A minibinder for the ricin B-type lectin domain of polypeptide N-acetylgalactosaminyltransferase 18

The target is the ricin B-type lectin domain of human polypeptide N-acetylgalactosaminyltransferase 18.

Target sequence: AYGVLQNSLKTDLCLDQGPDTENVPIMYICHGMTPQNVYYTSSQQIHVGILSPTVDDDDNRCLVDVNSRPRLIECSYAKAKRMKLHWQFSQGGPIQNRKSKRCLELQENSDLEFGFQLVLQKCSGQHWSIT

Starting binder sequence: GDLSDEDSSQAVEEYIRDRRRRLGPDYEEALAENRALLREAKRARTAEELRAILRRIRALAAEYKARATPLRRRAIMNERIMGEALVRHLLRQL

Predicted structure:
């Protein structure tokens, strides 16, 4: 699946790679450009900020579960360090880390510009789609 | 906890510091200038003010892109995209 990644709780925001210096995915205003291009690969990785689903690029960033925190780490580095970069996902369903079993979910945070942060936590039934 | 969790957290922190080092101080300056423009946009009261800030965001990105490495160009483009999206969002709110 390839496109923008949205949570059913807040359909006017899209998952975004965020500031390049932080490596932390955010929820942001949807624009559909490269920072919001998401690809769920046949090898069960989630790539964020990609140019195309057919381009294997050293700059591709993989979603990883790092001690219950979602991070975007270059895929080659994440693989070399054996980070938790494999996910279970079907359209309209949860995104669950295959190793940690934690789910990618939205949590309200009024300190943030758009009111939501991404967390990795015990699955509570939130749903995602790539469109 | 799990030793791999602690090691993973430390490895990620080192990765982020190394990436910032590779991006360099010129990018940090461009980032700071871009963020100042976004703070200005949040205080703007007219569409004319917001459109002027949008033009400045574009000009800033073009200025730094002209002398940037490929890594910095991607980072600069990302900051431009985020900034333009916010300003266009604020224009829609007026």
């Amino acid at each position: 699946a390839y496109g923008v990644l949205q949570n059913s709780l807040k359909t006017d925001l899209c998952l975004d790679q965020g500031p390049d210096t932080e490596n932390v995915p955010i929820m942001y205003i949807c624009h559909g450009m490269t920072p919001q291009n998401v690809y769920y690969t046949s090898s069960q990785q989630i790539h964020v900020g990609i140019l195309s689903p057919t381009v294997d690029d050293d700059d591709n960033r993989c979603l990883v579960d790092v001690n219950s925190r979602p991070r975007l780490i270059e895929c080659s580095y994440a693989k070399a360090k054996r980070m938790k970069l494999h996910w279970q996902f079907s359209q309209g369903g949860p995104i669950q880390n295959r190793k940690s079993k934690r789910c990618l979910e939205l949590q309200e945070n009024s300190d943030l510009e758009f009111g939501f942060q991404l967390v990795l936590q015990k699955c509570s039934g939130q749903h995602w789609s790539i469109t | 906890g799990d030793l791999s969790d602690e090691d993973s957290s430390q490895a990620v922190e080192e990765y982020i510091r190394d990436r910032r080092r590779r991006l360099g101080p010129d990018y940090e300056e461009a980032l700071a200038e871009n963020r100042a423009l976004l703070r200005e946009a949040k205080r703007a009261r007219t569409a004319e003010e917001l459109r002027a800030i949008l033009r400045r965001i574009r000009a800033l990105a073009a200025e730094y892109k002209a002398r940037a490495t490929p890594l910095r160009r991607r980072a600069i483009m990302n900051e431009r995209i985020m900034g333009e999206a916010l300003v266009r969002h604020l224009l829609r709110q007026l």

All structures and binding effects described here are computed predictions, not measurements.

The first trial changes Ser9 to Leu in the binder's first helix, and Ala85 to Leu and His89 to Tyr in its fourth. The variant should, by prediction, bind far less tightly than the starting sequence, which remains the working design. Originally, Ser9 only grazes the target, while Ala85 and His89 rest against target His31 and Ile29. The variant cannot be placed reliably on the target, so its contacts are unknown. All three replacements are larger and may crowd the interface, but none can be singled out.

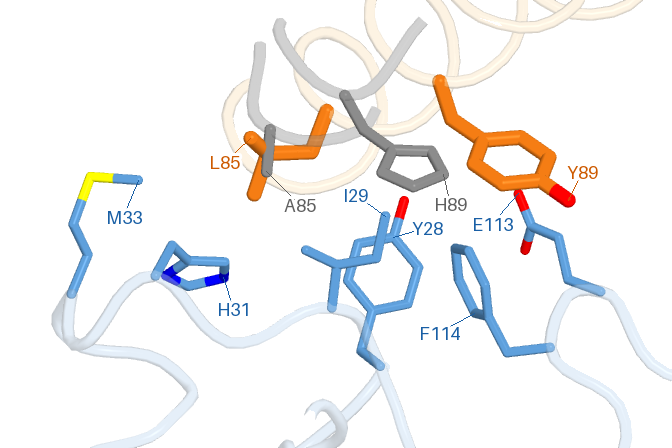
Ala85 to Leu and His89 to Tyr, with old side chains in gray, new ones in orange, and target residues including Ile29 and His31 in blue. Throughout, dashed lines are the polar contacts of just the one model drawn; some don't hold up in repeat predictions, and the text doesn't count them.

The second trial changes Arg74 to Asn and Ile81 to Met in the fourth helix. Following these substitutions, predicted binding is essentially unaltered, and neither is kept. Asn74 gives up the arginine's salt bridge to target Asp59. Met81 retains the isoleucine's contacts with target Met33 and Pro35, but leaves His31. A new salt bridge between binder Arg20 and target Glu22 may offset the losses.

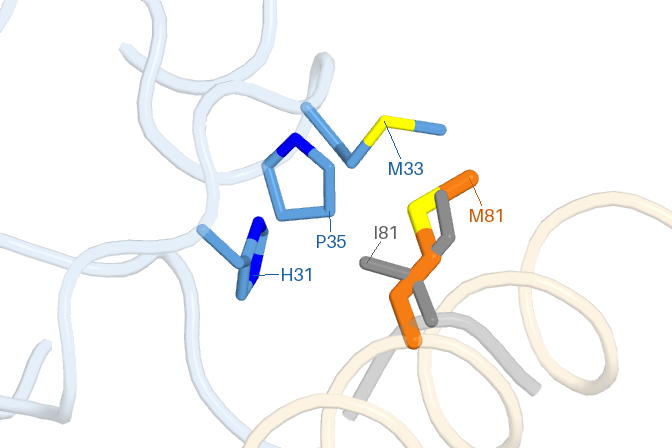
Ile81 to Met, with target His31, Met33 and Pro35.

The third trial changes Ser9 to Tyr and Tyr15 to Trp in the first helix. Modelled binding by this variant trails that of the working design, which stands. Tyr9 settles against target Val66, and Trp15 adds target Arg61 to the tyrosine's contacts with Ile73, Glu74 and Tyr77. Elsewhere, binder Asn78 loses its hydrogen bond to target Gln17. The bulky rings may gain local contact at the cost of shifting the binder.

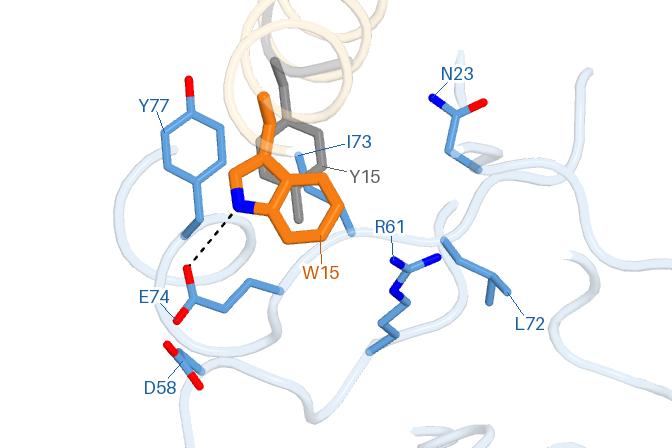
Tyr15 to Trp, with target Arg61, Ile73, Glu74 and Tyr77.

The fourth trial changes Asp2 to Glu in the amino-terminal loop and Val12 to Ala in the first helix. With both in place, predicted binding rises, and the variant becomes the working design. Glu2 reaches target Lys99, whereas Asp2 has no steady partner. Val12 touches target Val66, Arg71, Ile73 and Met83, of which Ala12 keeps only Val66, while binder Ala11 gains target Lys81. A smaller side chain may let the helix seat better, although the two substitutions are not tested apart.

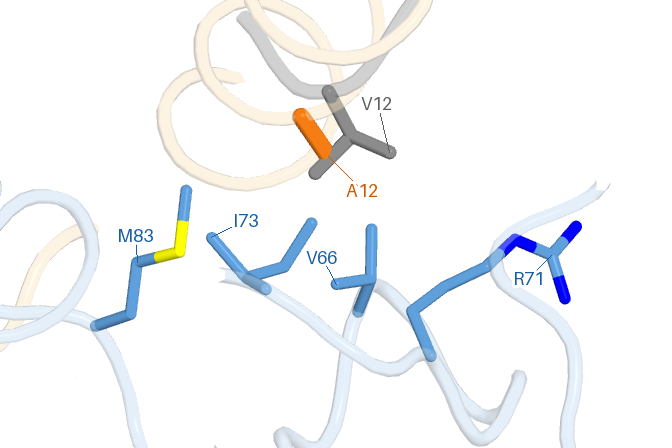
Val12 to Ala, with target Val66, Arg71, Ile73 and Met83.

The fifth trial changes Arg19 to Phe in the first helix. The prediction is that this variant probably binds less tightly than the working design, and it is set aside. Arg19 forms a salt bridge with target Asp20, despite lying near the like charge of target Arg61. Phenylalanine removes that repulsion but merely leans on Asp20, suggesting that a nonpolar ring is a poor match for this charged patch.

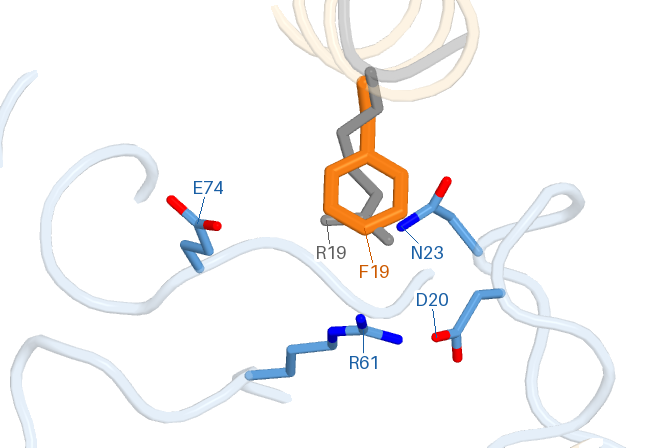
Arg19 to Phe, with target Asp20, Asn23, Arg61 and Glu74.

The sixth trial changes Leu23 to Thr, also in the first helix. Following this substitution, computed binding is about the same, and leucine stays. Both side chains lie against target Thr21, a small polar residue that apparently does not require a large hydrophobic partner.

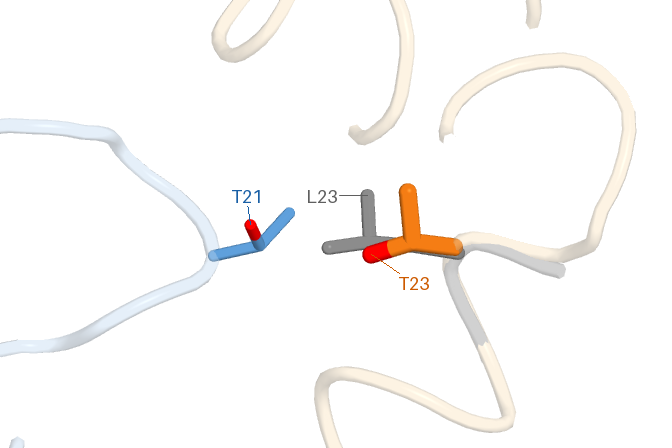
Leu23 to Thr, with target Thr21.

The seventh trial changes Asp5 to Ser in the first helix and Leu38 to Trp in the second. Predicted binding by the variant resembles that of the working design, which is retained. Asp5 forms salt bridges with target Lys84 and Arg102, whereas the neutral serine only brushes Lys84. Trp38, like leucine, meets target Phe114. New contacts, including a hydrogen bond from binder Ser9 to target Asn67, may compensate for the lost charge pairing.

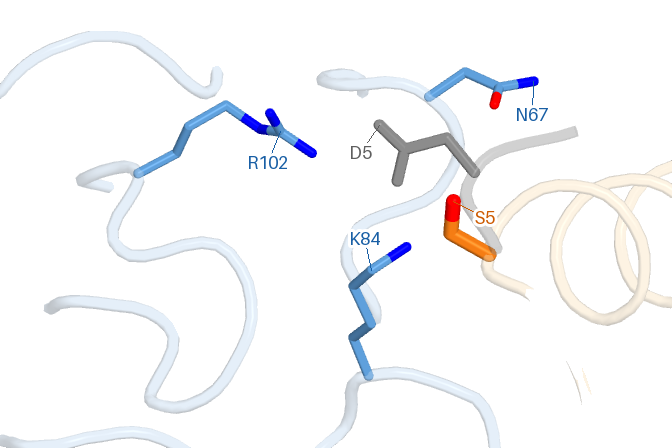
Asp5 to Ser, with target Asn67, Lys84 and Arg102.

The eighth trial changes Leu38 to Met alone. With methionine in place, modelled binding rises, and the substitution joins the working design. Both residues contact target Phe114 and no new contact appears elsewhere, so the contacts do not explain the gain. The flexible, unbranched methionine may fit the aromatic ring better, helped by its polarizable sulfur.

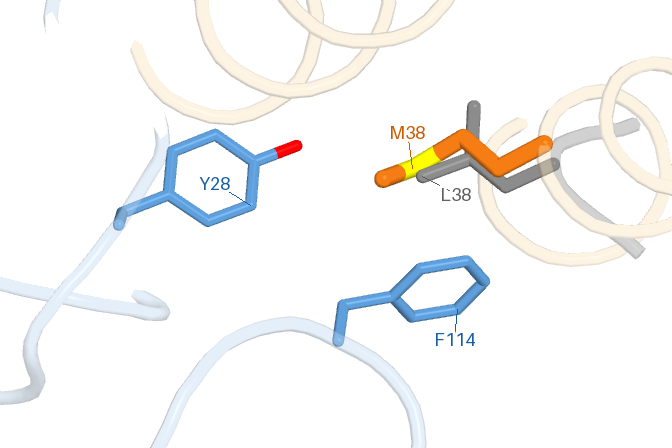
Leu38 to Met, with target Tyr28 and Phe114.

The ninth trial changes Ala11 to Val in the first helix. The variant is expected to bind about as well as the working design and is not adopted. Valine extends the alanine's packing from target Lys81 to Tyr77 and Met83. However, binder Arg19 and Arg20 lose hydrogen bonds to the target backbone, so gains and losses may cancel.

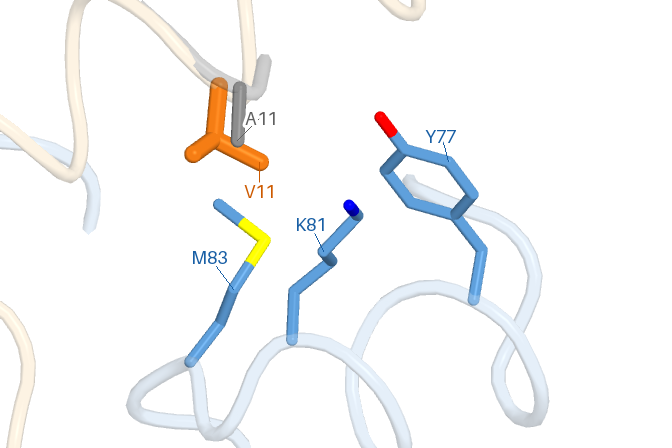
Ala11 to Val, with target Tyr77, Lys81 and Met83.

The tenth trial changes binder Arg19 to Glu. Following this charge reversal, predicted binding is little altered, and arginine stays. Arg19 pairs with target Asp20 and hydrogen bonds to Asn23, whereas Glu19 forms a salt bridge with target Arg61. Taken with the phenylalanine result, this suggests that the patch favors a charged side chain and offers a partner for either sign.

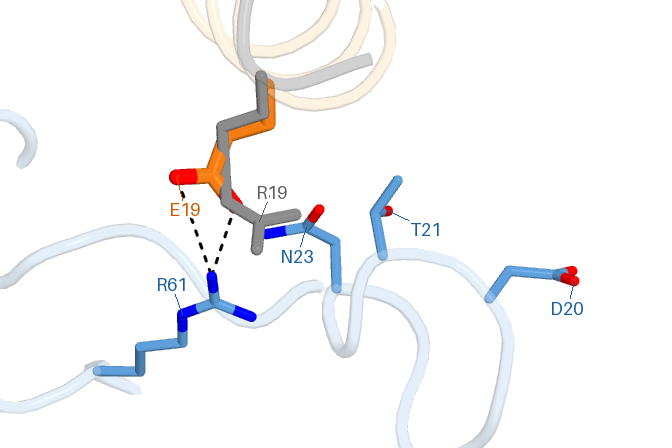
Arg19 to Glu, with target Asp20, Thr21, Asn23 and Arg61.

The eleventh trial changes Asp5 to Ser and Ser9 to Asp in the first helix, and Lys65 to Ala in the third. Computed binding by this variant trails that of the working design, and all three are dropped. Ser5 again forfeits the salt bridges to target Lys84 and Arg102. Asp9 engages more fully than serine, pairing with target Lys84 and hydrogen bonding to the Asn67 backbone. Position 65 has no steady target contact in either form. Binder Ala11 and Tyr15 also lose hydrogen bonds to the target, but the decline cannot be assigned to one substitution.

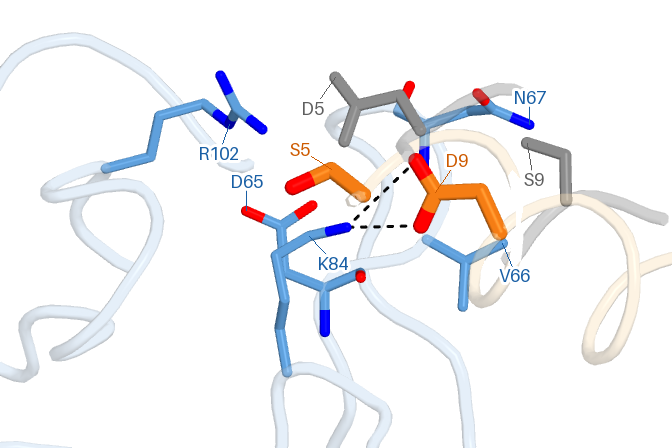
Ser9 to Asp and Asp5 to Ser, with target Val66, Asn67, Lys84 and Arg102.

The twelfth trial changes binder Glu2 to Asp, Ser9 to Asp and, in the second helix, Arg35 to His. With these in place, predicted binding rises slightly, giving a new working design. Position 2 leaves target Lys99 and only skims Arg82, while His35 preserves the contact with target Phe114. Asp9 again engages target Val66, Asn67 and Lys84, but this time binder Asp5 is present and pairs with target Lys99. Two carboxylates may suit this basic surface better than one, although their effect is not isolated.

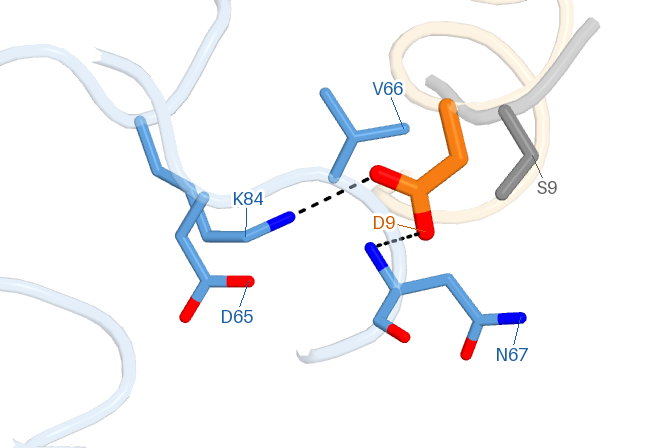
Ser9 to Asp, with target Asp65, Val66, Asn67 and Lys84.

The thirteenth trial changes Met38 to Leu in the second helix. The variant is expected to bind far less tightly than the working design, so methionine stays. Leucine still meets target Phe114, but binder Ser8 loses its hydrogen bonds to the backbone of target Lys81 and Arg82, and binder Glu13 loses its salt bridge to target Arg69. The result agrees with the eighth trial and suggests that the fit at position 38 influences how the first helix sits.

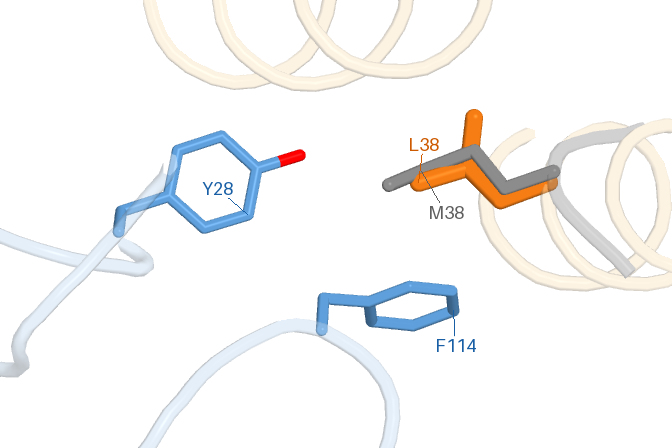
Met38 to Leu, with target Tyr28 and Phe114.

The fourteenth trial changes Ile16 to Val, His35 to Arg and His89 to Val, in the first, second and fourth helices respectively. Following these substitutions, modelled binding is essentially unaltered, and none is kept. The shorter Val16 retains target Asn23 but no longer reaches Arg71 or Ile73. Arg35 touches target Pro19 as well as Phe114, and Val89 takes over the contact with target Ile29. The changes in packing may roughly balance.

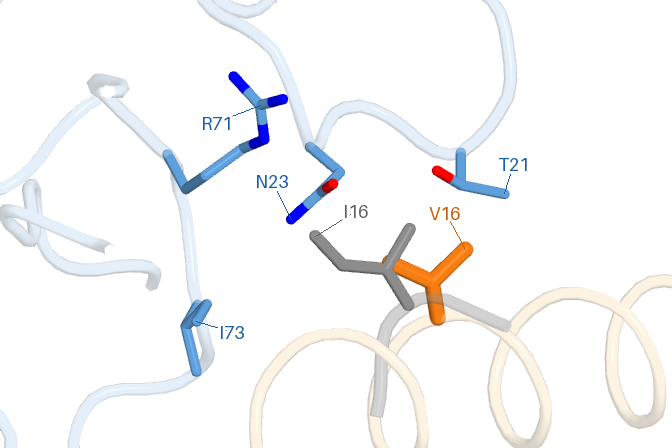
Ile16 to Val, with target Thr21, Asn23, Arg71 and Ile73.

The best design overall comes from the twelfth trial. Its net substitutions are Ser9 to Asp, Val12 to Ala, Arg35 to His and Leu38 to Met. It has a confidently modelled interface and is predicted to bind far better than the starting design.

Final binder sequence: GDLSDEDSDQAAEEYIRDRRRRLGPDYEEALAENHALMREAKRARTAEELRAILRRIRALAAEYKARATPLRRRAIMNERIMGEALVRHLLRQL

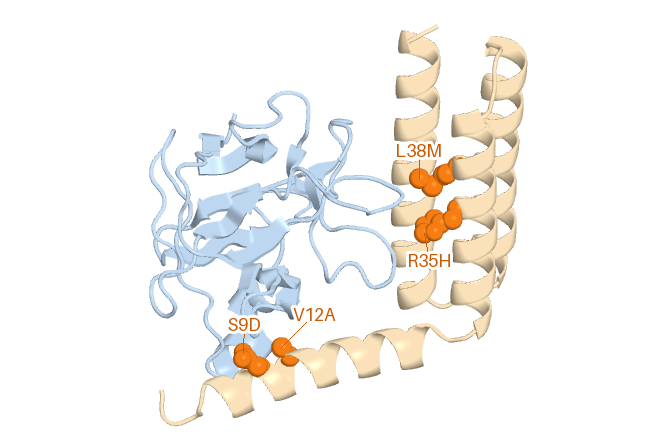
The final complex, with the target in pale blue, the binder in pale orange, and side chains that differ from the start as orange spheres.

The predictions most clearly favor methionine over leucine at binder position 38, against target Phe114. On the evidence of combined substitutions, they also favor a small residue at position 12, beside target Val66, and acidic residues at both 5 and 9, facing target Lys99 and Lys84. Position 19 appears to accept either charge, and position 23 takes leucine or threonine.

The rest of the favored interface places binder Tyr15 and Ile16 against target Ile73, with hydrogen bonds from binder Ser8 to the target backbone and from binder Asn78 to target Gln17. The binder's nonpolar Ile81, Met82, Ala85 and Leu86 cover the target stretch from Tyr28 to Pro35. The predictions argue against leucine at 38 and, less firmly, phenylalanine at 19. They also disfavor the tested combinations that add bulk at position 9 together with 15, or with 85 and 89.